# Substitutions in a minibinder against a Spirosoma DUF3568 protein

The target was a DUF3568 domain-containing protein from Spirosoma, and the sequence used may represent a single domain. Its binding site was a largely helical surface bearing several charged side chains.

Target sequence: MNNIFCGLFIVGILSACSGNGDLSISVSDSDDEYEFVAKYDKAKTQRVQDFINARMAPATSVKGDHVDITTKLDDNTEFKLEEDEGRLRILLDKDANTDASYHRIKSMCEGVKRIIQEK

Starting minibinder, 93 residues: SIWERVKEAIEEAEEVVEYVRELIESGDYTEEEVEEAIEMVEEVLEEVLELLNDPAVKNTTDEPEKKLKDLLQFYKVELQFWLRQLEAALAQL

Predicted complex (target, then binder):
Amino acid sequence: MNNIFCGLFIVGILSACSGNGDLSISVSDSDDEYEFVAKYDKAKTQRVQDFINARMAPATSVKGDHVDITTKLDDNTEFKLEEDEGRLRILLDKDANTDASYHRIKSMCEGVKRIIQEK
Amino acid sequence: SIWERVKEAIEEAEEVVEYVRELIESGDYTEEEVEEAIEMVEEVLEEVLELLNDPAVKNTTDEPEKKLKDLLQFYKVELQFWLRQLEAALAQL
């Protein structure tokens, strides 16, 4: 008679957290908000900052180290920008922005994604 | 209708933006190629701006036309961004 507890022995092999180390990307795109969170090679920090500033033009450029601000652009696009070495978080409230503003910020974040995934 | 023109302008803007992004990201372009891309962007941007200023588009608040208007406004911003990138690239050549 089978005692069929086919025991699911999960042999936990440490894997997957392997240290693709410097890169993680998390996007949350709900009815209420768009959030882009990335950690990446610190060597790419300046290139990401330069790209974001180019996308925000002609609005005031962000420079220097740690940035934690709410930014409003020339078309009234409003979003939260947190930036540090090898780290970026962008949060846009969809109720406070038009669809045009959402597409603009999403397009910017997709550009960042391309930069940080480039070898 | 005006909204057919809007849809056509959005499609053309999408194609031009994709072409210009690939050109710039390639890093391999001539002065002539950049100048041609500038003309392409300026032509589409002119149509986009004209449509955004048309009273039928400018004053629209109703769905689904509001979504088309918002998308047209998005492409205005995209085209202006890529125009600046092309002008910067030309200045470096």

The site comprised target residues Phe51, Ala54, Arg55, Asp99, Ala100, His103, Arg104, Ser107 and Arg114 in helices, and Ala57 and Asp75 in loops. The binder faced it with helices 1 and 4.

All structures and outcomes described here came from computational prediction, and none was measured. Substitutions were made only in the binder, and each mutant was compared with the parent sequence, the best design at that point.

## 1. Lysine in place of Asp70

Asp70, in helix 4, rested against target Asp99 despite their shared negative charge. The lysine mutant ranked far worse and could not be placed reliably on the target. Charge alone would have suggested a gain, so lysine may have been too long here, or too close to the binder's own Lys67.

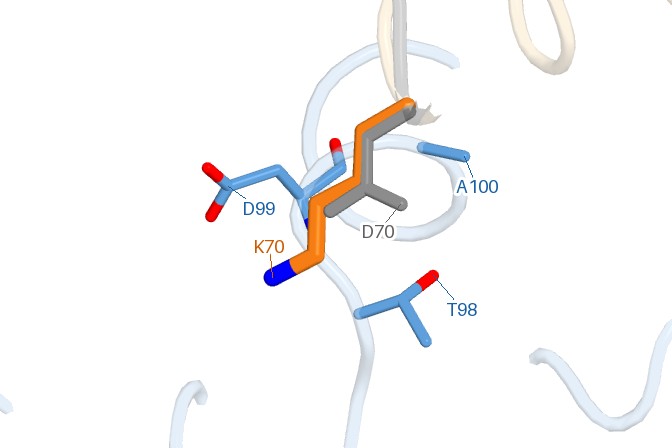
Lysine (orange) in place of Asp70 (gray), overlaid on the parent pose, with target Thr98, Asp99 and Ala100 (blue). The close-ups each come from a single predicted structure, whose polar contacts are dashed; the description keeps to bonds found in a majority of the models.

## 2. Tryptophan in place of Arg21, asparagine in place of Asp70

Both original residues lay near like charges, Arg21 of helix 1 by target Arg114 and Asp70 by target Asp99. Predicted binding was much weaker, and no dependable arrangement emerged. The bulk of tryptophan may have outweighed any relief of repulsion, although neither substitution was tested alone.

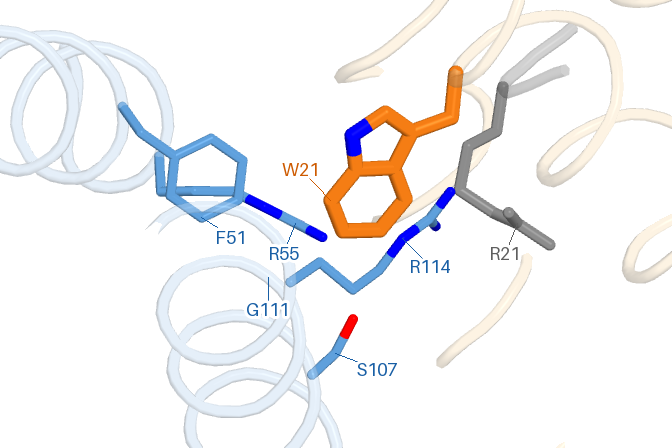
Tryptophan in place of Arg21, with target Phe51, Arg55, Ser107 and Arg114.

## 3. Leucine in place of Val17, lysine in place of Gln73, tyrosine in place of Phe81

Val17 had no consistent target contact, Gln73 grazed target Ala100, and Phe81 lay against target Ala54 and Arg55. This mutant ranked far below the parent sequence. Its position on the target was uncertain, and the loss could not be assigned to any one substitution.

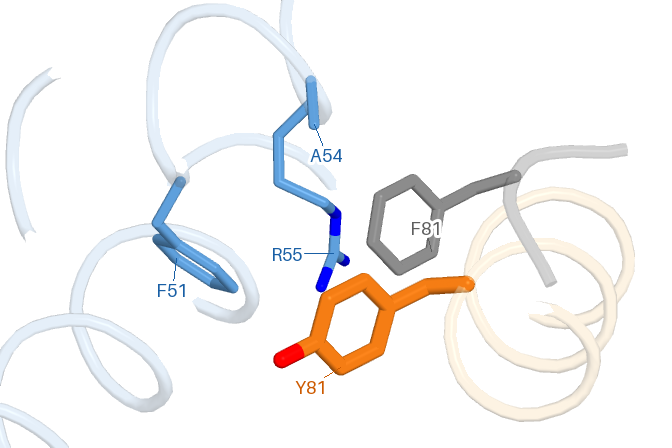
Tyrosine in place of Phe81, with target Phe51, Ala54 and Arg55.

## 4. Arginine in place of Val77

Val77, in helix 4, sat against target Arg104. Arginine weakened predicted binding sharply and left the interface undefined. A small hydrophobic residue can lie along the carbon stem of an arginine, whereas a second arginine probably brought crowding and repulsion.

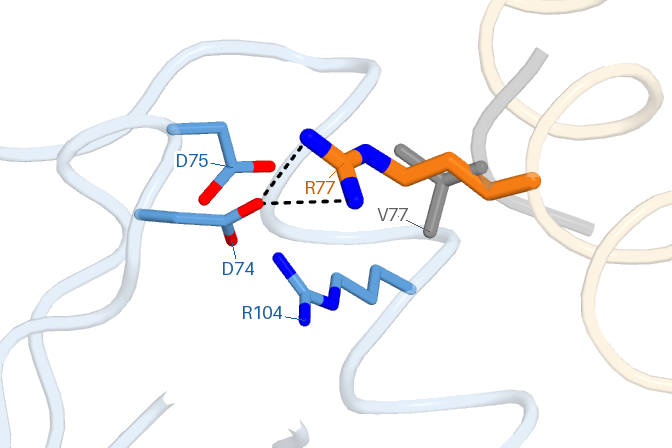
Arginine in place of Val77, with target Asp74, Asp75 and Arg104.

## 5. Tryptophan in place of Phe81

The ring of Phe81 covered target Ala54 and Arg55. With tryptophan, the design ranked far worse. No trustworthy contacts were obtained, but the fused rings were plausibly too large to fit against this target helix.

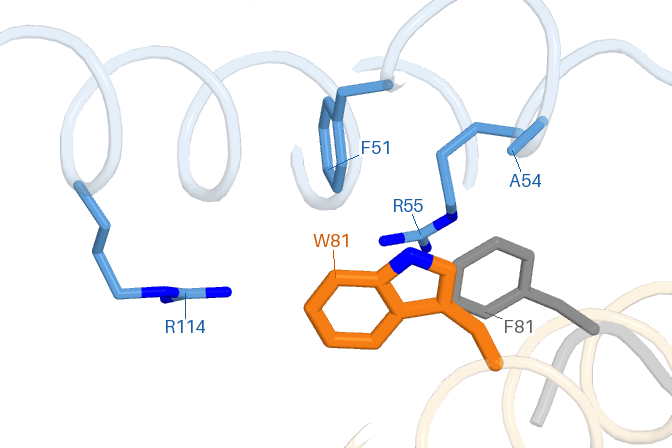
Tryptophan in place of Phe81, with target Phe51, Ala54, Arg55 and Arg114.

## 6. Arginine in place of Phe74

Phe74 nestled among target Ala100, His103, Arg104 and Ser107. Predicted binding fell steeply, and the binder had no well-defined placement. The substitution probably removed central aromatic packing while bringing a positive charge close to target Arg104.

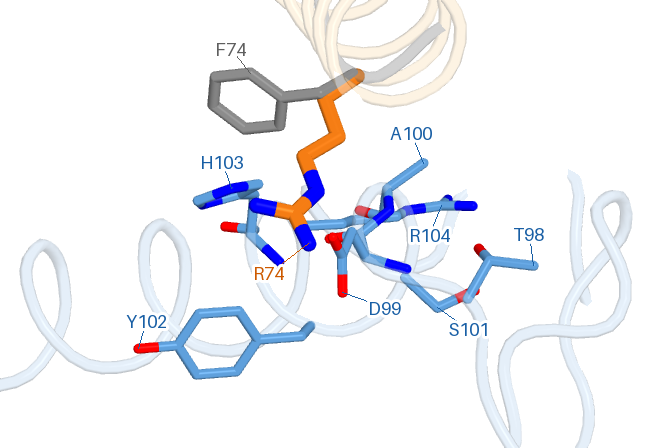
Arginine in place of Phe74, overlaid on the parent pose, with target residues including Ala100, His103 and Arg104.

## 7. Lysine in place of Glu78

Glu78 formed a salt bridge with target Arg55 and a hydrogen bond with target Ser107. The charge reversal ranked far worse and gave no reliable complex. Attraction to target Arg55 had presumably become repulsion. The starting design remained the parent sequence.

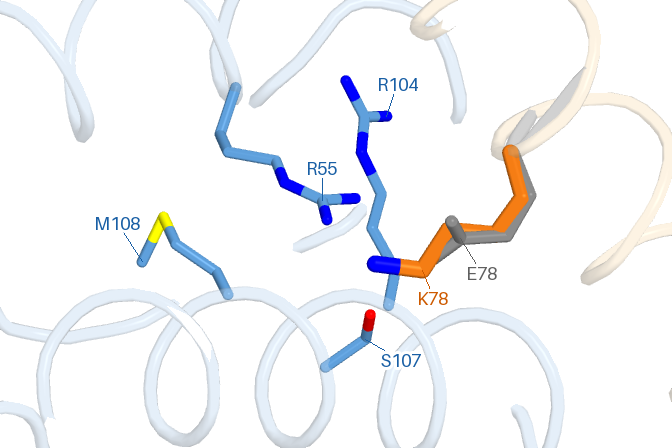
Lysine in place of Glu78, overlaid on the parent pose, with target Arg55, Arg104, Ser107 and Met108.

## 8. Tyrosine in place of both Phe81 and Trp82

Phe81 contacted target Ala54 and Arg55, while Trp82 only brushed the latter. Predicted binding was stronger, and both substitutions were carried forward.

Tyr81 preserved the packing, and Tyr82 still made only marginal contact with target Arg55. Tyrosine combines a single aromatic ring with a hydroxyl group, which may suit the surroundings of an arginine. However, the unchanged contacts did not explain the gain, and neither substitution could be credited alone.

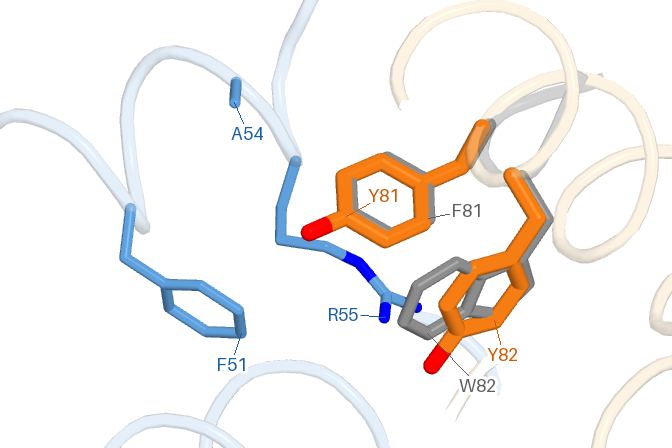
Tyrosines in place of Phe81 and Trp82, with target Phe51, Ala54 and Arg55.

## 9. Phenylalanine in place of Leu79

Leu79 belonged to helix 4 but made no lasting contact with the target. The mutant ranked better and became the parent sequence. Phe79 also lay outside the interface, yet Glu25 of helix 1 gained packing against target Arg114. The larger side chain may have adjusted how the binder's helices fitted together, acting on the interface indirectly.

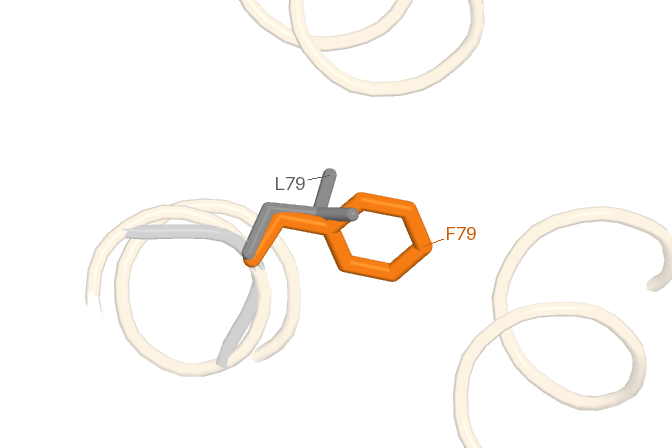
Phenylalanine in place of Leu79, with no target residue near enough to be drawn.

## 10. Glutamine in place of Glu33

Glu33, in helix 2, lay away from the target. Predicted binding was essentially unchanged, and the substitution was not retained. Gln33 made no steady contact either, so the charge here probably mattered little.

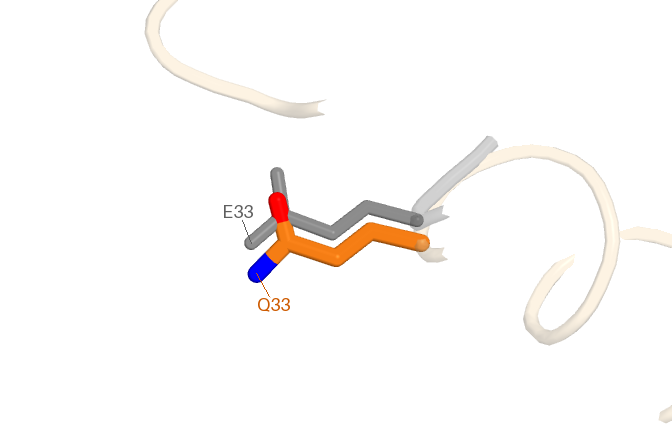
Glutamine in place of Glu33, with no target residue within drawing range.

## 11. Asparagine in place of Thr30, serine in place of Asp70

Thr30 occupied a loop off the interface, and Asp70 now touched both Asp99 and Ala100 of the target. The mutant ranked about level with the parent sequence, which was kept. Asn30 found no target partner, and Ser70 contacted only target Asp99. An acid thus appeared dispensable at position 70, with reduced repulsion perhaps offset by reduced packing.

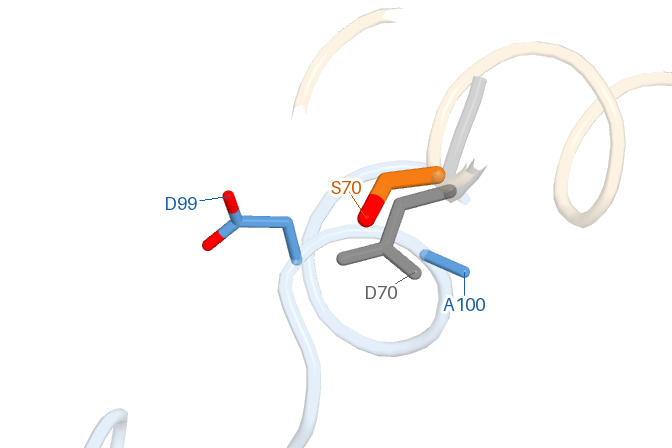
Serine in place of Asp70, with target Asp99 and Ala100.

## 12. Phenylalanine in place of Gln73, aspartate in place of Glu78

Gln73 lightly touched target Ala100, while Glu78 linked target Arg55 and Ser107. Together, the substitutions made predicted binding far weaker, with no dependable pose. Aspartate keeps the charge but is one carbon shorter and may not have reached both partners. The bulk of Phe73 could equally have been responsible.

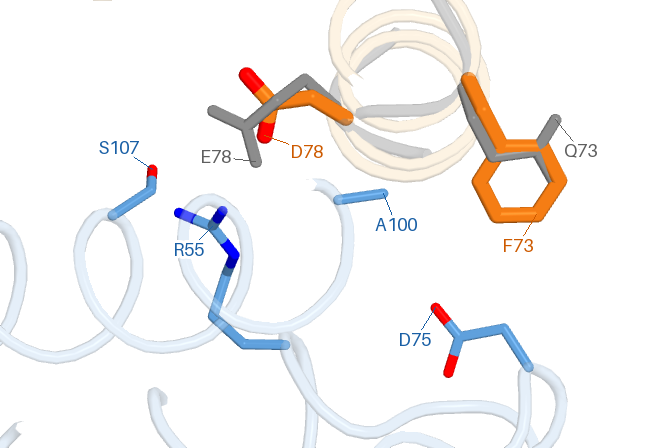
Phenylalanine in place of Gln73 and aspartate in place of Glu78, overlaid on the parent pose, with target Arg55, Asp75, Ala100 and Ser107.

## 13. Aspartate in place of Arg21, histidine in place of Lys67

Arg21 leaned on target Arg114 despite their like charges, and Lys67 formed a salt bridge with target Asp99. The ranking dropped greatly, and the new contacts were uncertain. Histidine, shorter and mostly neutral, probably could not sustain the bridge. Aspartate might have attracted target Arg114 but offered less surface for packing. The two effects were not separated.

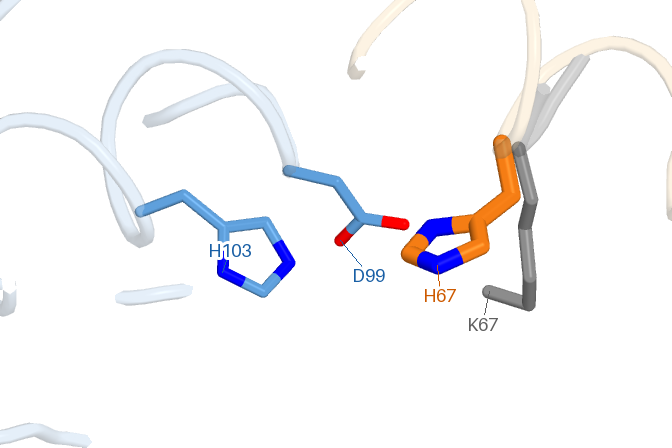
Histidine in place of Lys67, with target Asp99 and His103.

## 14. Alanine in place of Val20, valine in place of Ile24, serine in place of Asp70

Val20 and Ile24, in helix 1, had no persistent target contacts, whereas Asp70 adjoined target Asp99 and Ala100. Predicted binding strengthened, and all three substitutions entered the parent sequence.

Ser70 kept both contacts without the like-charge pairing, while Ala20 and Val24 stayed off the interface. Because serine had brought no net gain in mutant 11, the smaller helix 1 residues may have contributed through internal repacking, though no substitution was isolated.

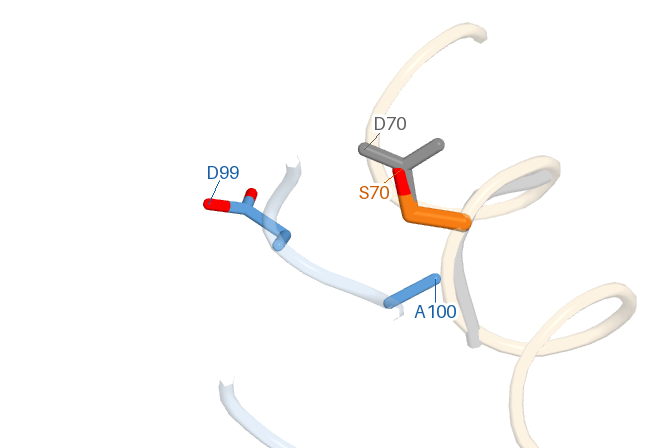
Serine in place of Asp70, shown beside target Asp99 and Ala100.

## 15. Isoleucine in place of Lys58

Lys58, in helix 3, did not engage the target. The ranking hardly moved, and lysine was kept. Ile58 likewise had no steady partner, suggesting that hydrophobicity added this far from the site offered little.

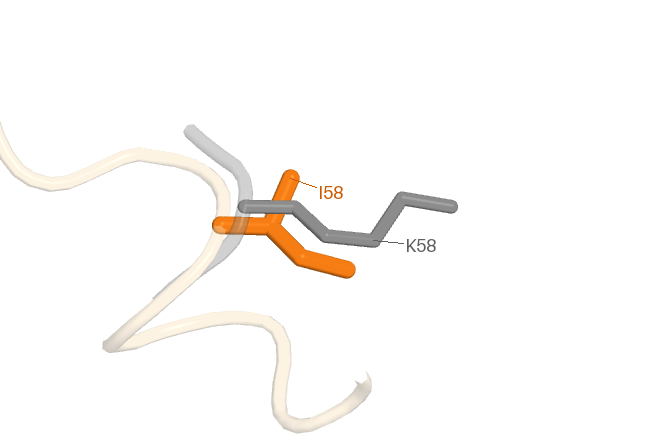
Isoleucine in place of Lys58, with no target residue close enough to appear.

## 16. Lysine in place of Arg84

In the parent sequence, Arg84 of helix 4 formed a hydrogen bond to the backbone of target Ala54. The lysine mutant ranked far worse. Lys84 kept the positive charge but had no stable target contact, which suggested that the bond depended on the longer reach and multiple donors of arginine's guanidinium group.

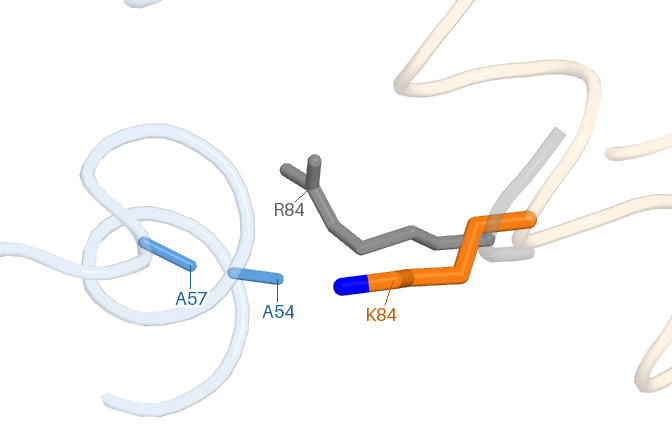
Lysine in place of Arg84, with target Ala54 and Ala57.

## 17. Asparagine in place of Lys67, lysine in place of Gln85

Lys67 paired with target Asp99, and Gln85 just reached target Ala54. Much weaker predicted binding followed, with the binder's orientation unresolved. As in mutant 13, loss of the salt bridge was a plausible cause, although Lys85 also added positive charge near a basic part of the target.

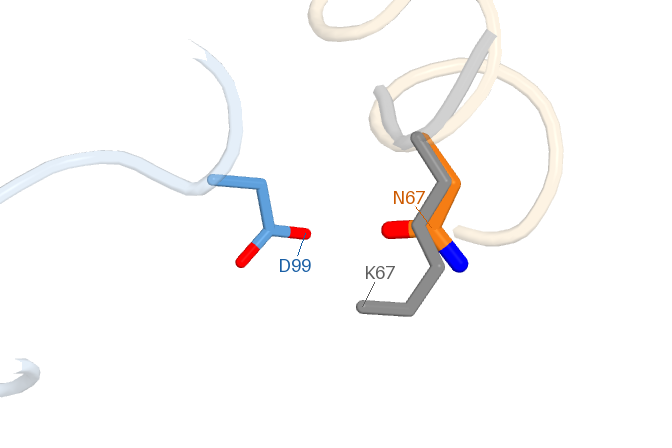
Asparagine in place of Lys67, overlaid on the parent pose, with target Asp99.

## 18. Asparagine in place of Val77, serine in place of Glu78

Val77 abutted target Arg104, and Glu78 bonded to target Arg55 and Ser107. This pair ranked far behind the parent sequence and yielded no credible interface. Asparagine probably packed less well than valine, and serine could not form a salt bridge, but the share of each was unknown.

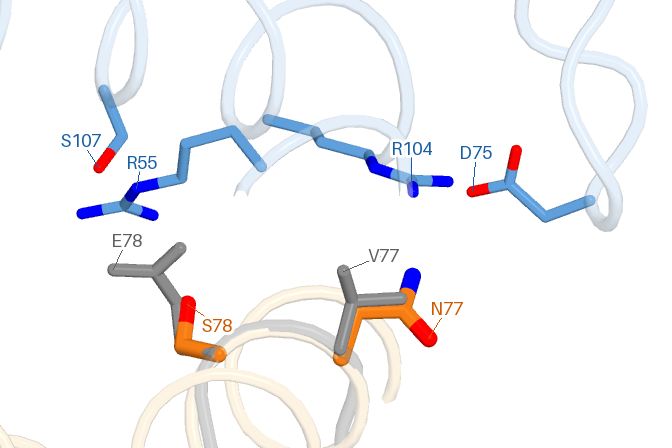
Asparagine in place of Val77 and serine in place of Glu78, overlaid on the parent pose, with target Arg55, Asp75, Arg104 and Ser107.

## 19. Lysine in place of Glu25, glutamine in place of Arg84

Glu25 lay against target Arg114 in a salt bridge, and Arg84 bonded to the backbone of target Ala54. Predicted binding was far weaker, and the complex could not be modelled with confidence. Lys25 probably repelled target Arg114, although mutant 16 suggested that losing Arg84 could have been enough.

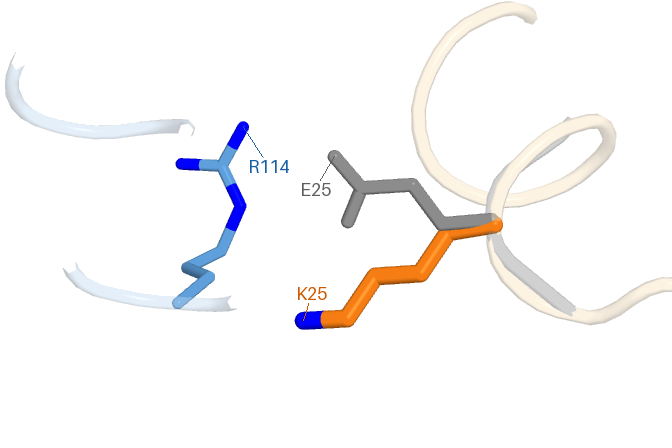
Lysine in place of Glu25, overlaid on the parent pose, with target Arg114.

## Final design

Mutant 14 was the best design overall. It ranked far better than the starting minibinder, and its interface was predicted with confidence. It carried Tyr81 and Tyr82 from mutant 8 and Phe79 from mutant 9, together with Ala20, Val24 and Ser70. Its modelled interface included hydrogen bonds not seen at the start, from Tyr82 to target Arg55 and from Arg84 to the backbone of target Ala54.

Final sequence: SIWERVKEAIEEAEEVVEYARELVESGDYTEEEVEEAIEMVEEVLEEVLELLNDPAVKNTTDEPEKKLKSLLQFYKVEFQYYLRQLEAALAQL

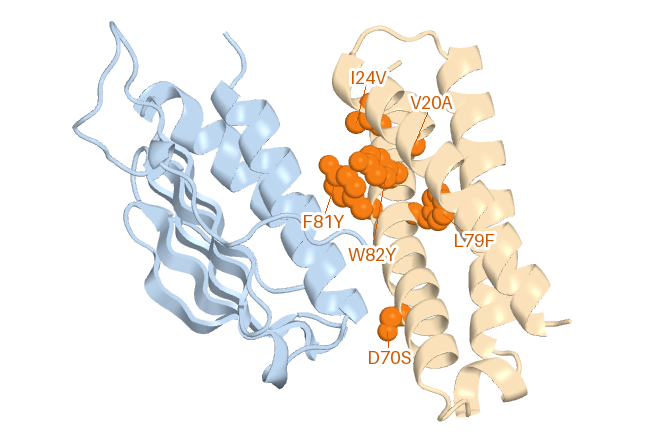
The final complex, with the target in pale blue, the binder in pale orange and side chains that differ from the start as orange spheres.

## What this target wants from a binder

The predictions favored an interface carried by helix 4, with hydrophobic packing at its center. Phe74 lay against target His103, Arg104 and Ser107, a compact Val77 against target Arg104, and a single aromatic ring at position 81 against target Ala54 and Arg55. Tyrosines at 81 and 82 were favored as a pair.

Around this center, the predictions favored long, charged side chains: Glu78 for target Arg55 and Ser107, Arg84 for the backbone of target Ala54, Lys67 for target Asp99, and Glu25 of helix 1 for target Arg114. Single substitutions supported the first two, whereas the others were changed only in combination. A small, neutral serine suited position 70 when accompanied by Ala20 and Val24, and Phe79 improved the ranking without steady target contact.

The substitutions to avoid, according to the predictions, were lysine at 70 or 78, arginine at 74 or 77, and tryptophan at 81. Even lysine in place of Arg84 was strongly disfavored, suggesting that side-chain reach and shape mattered alongside charge.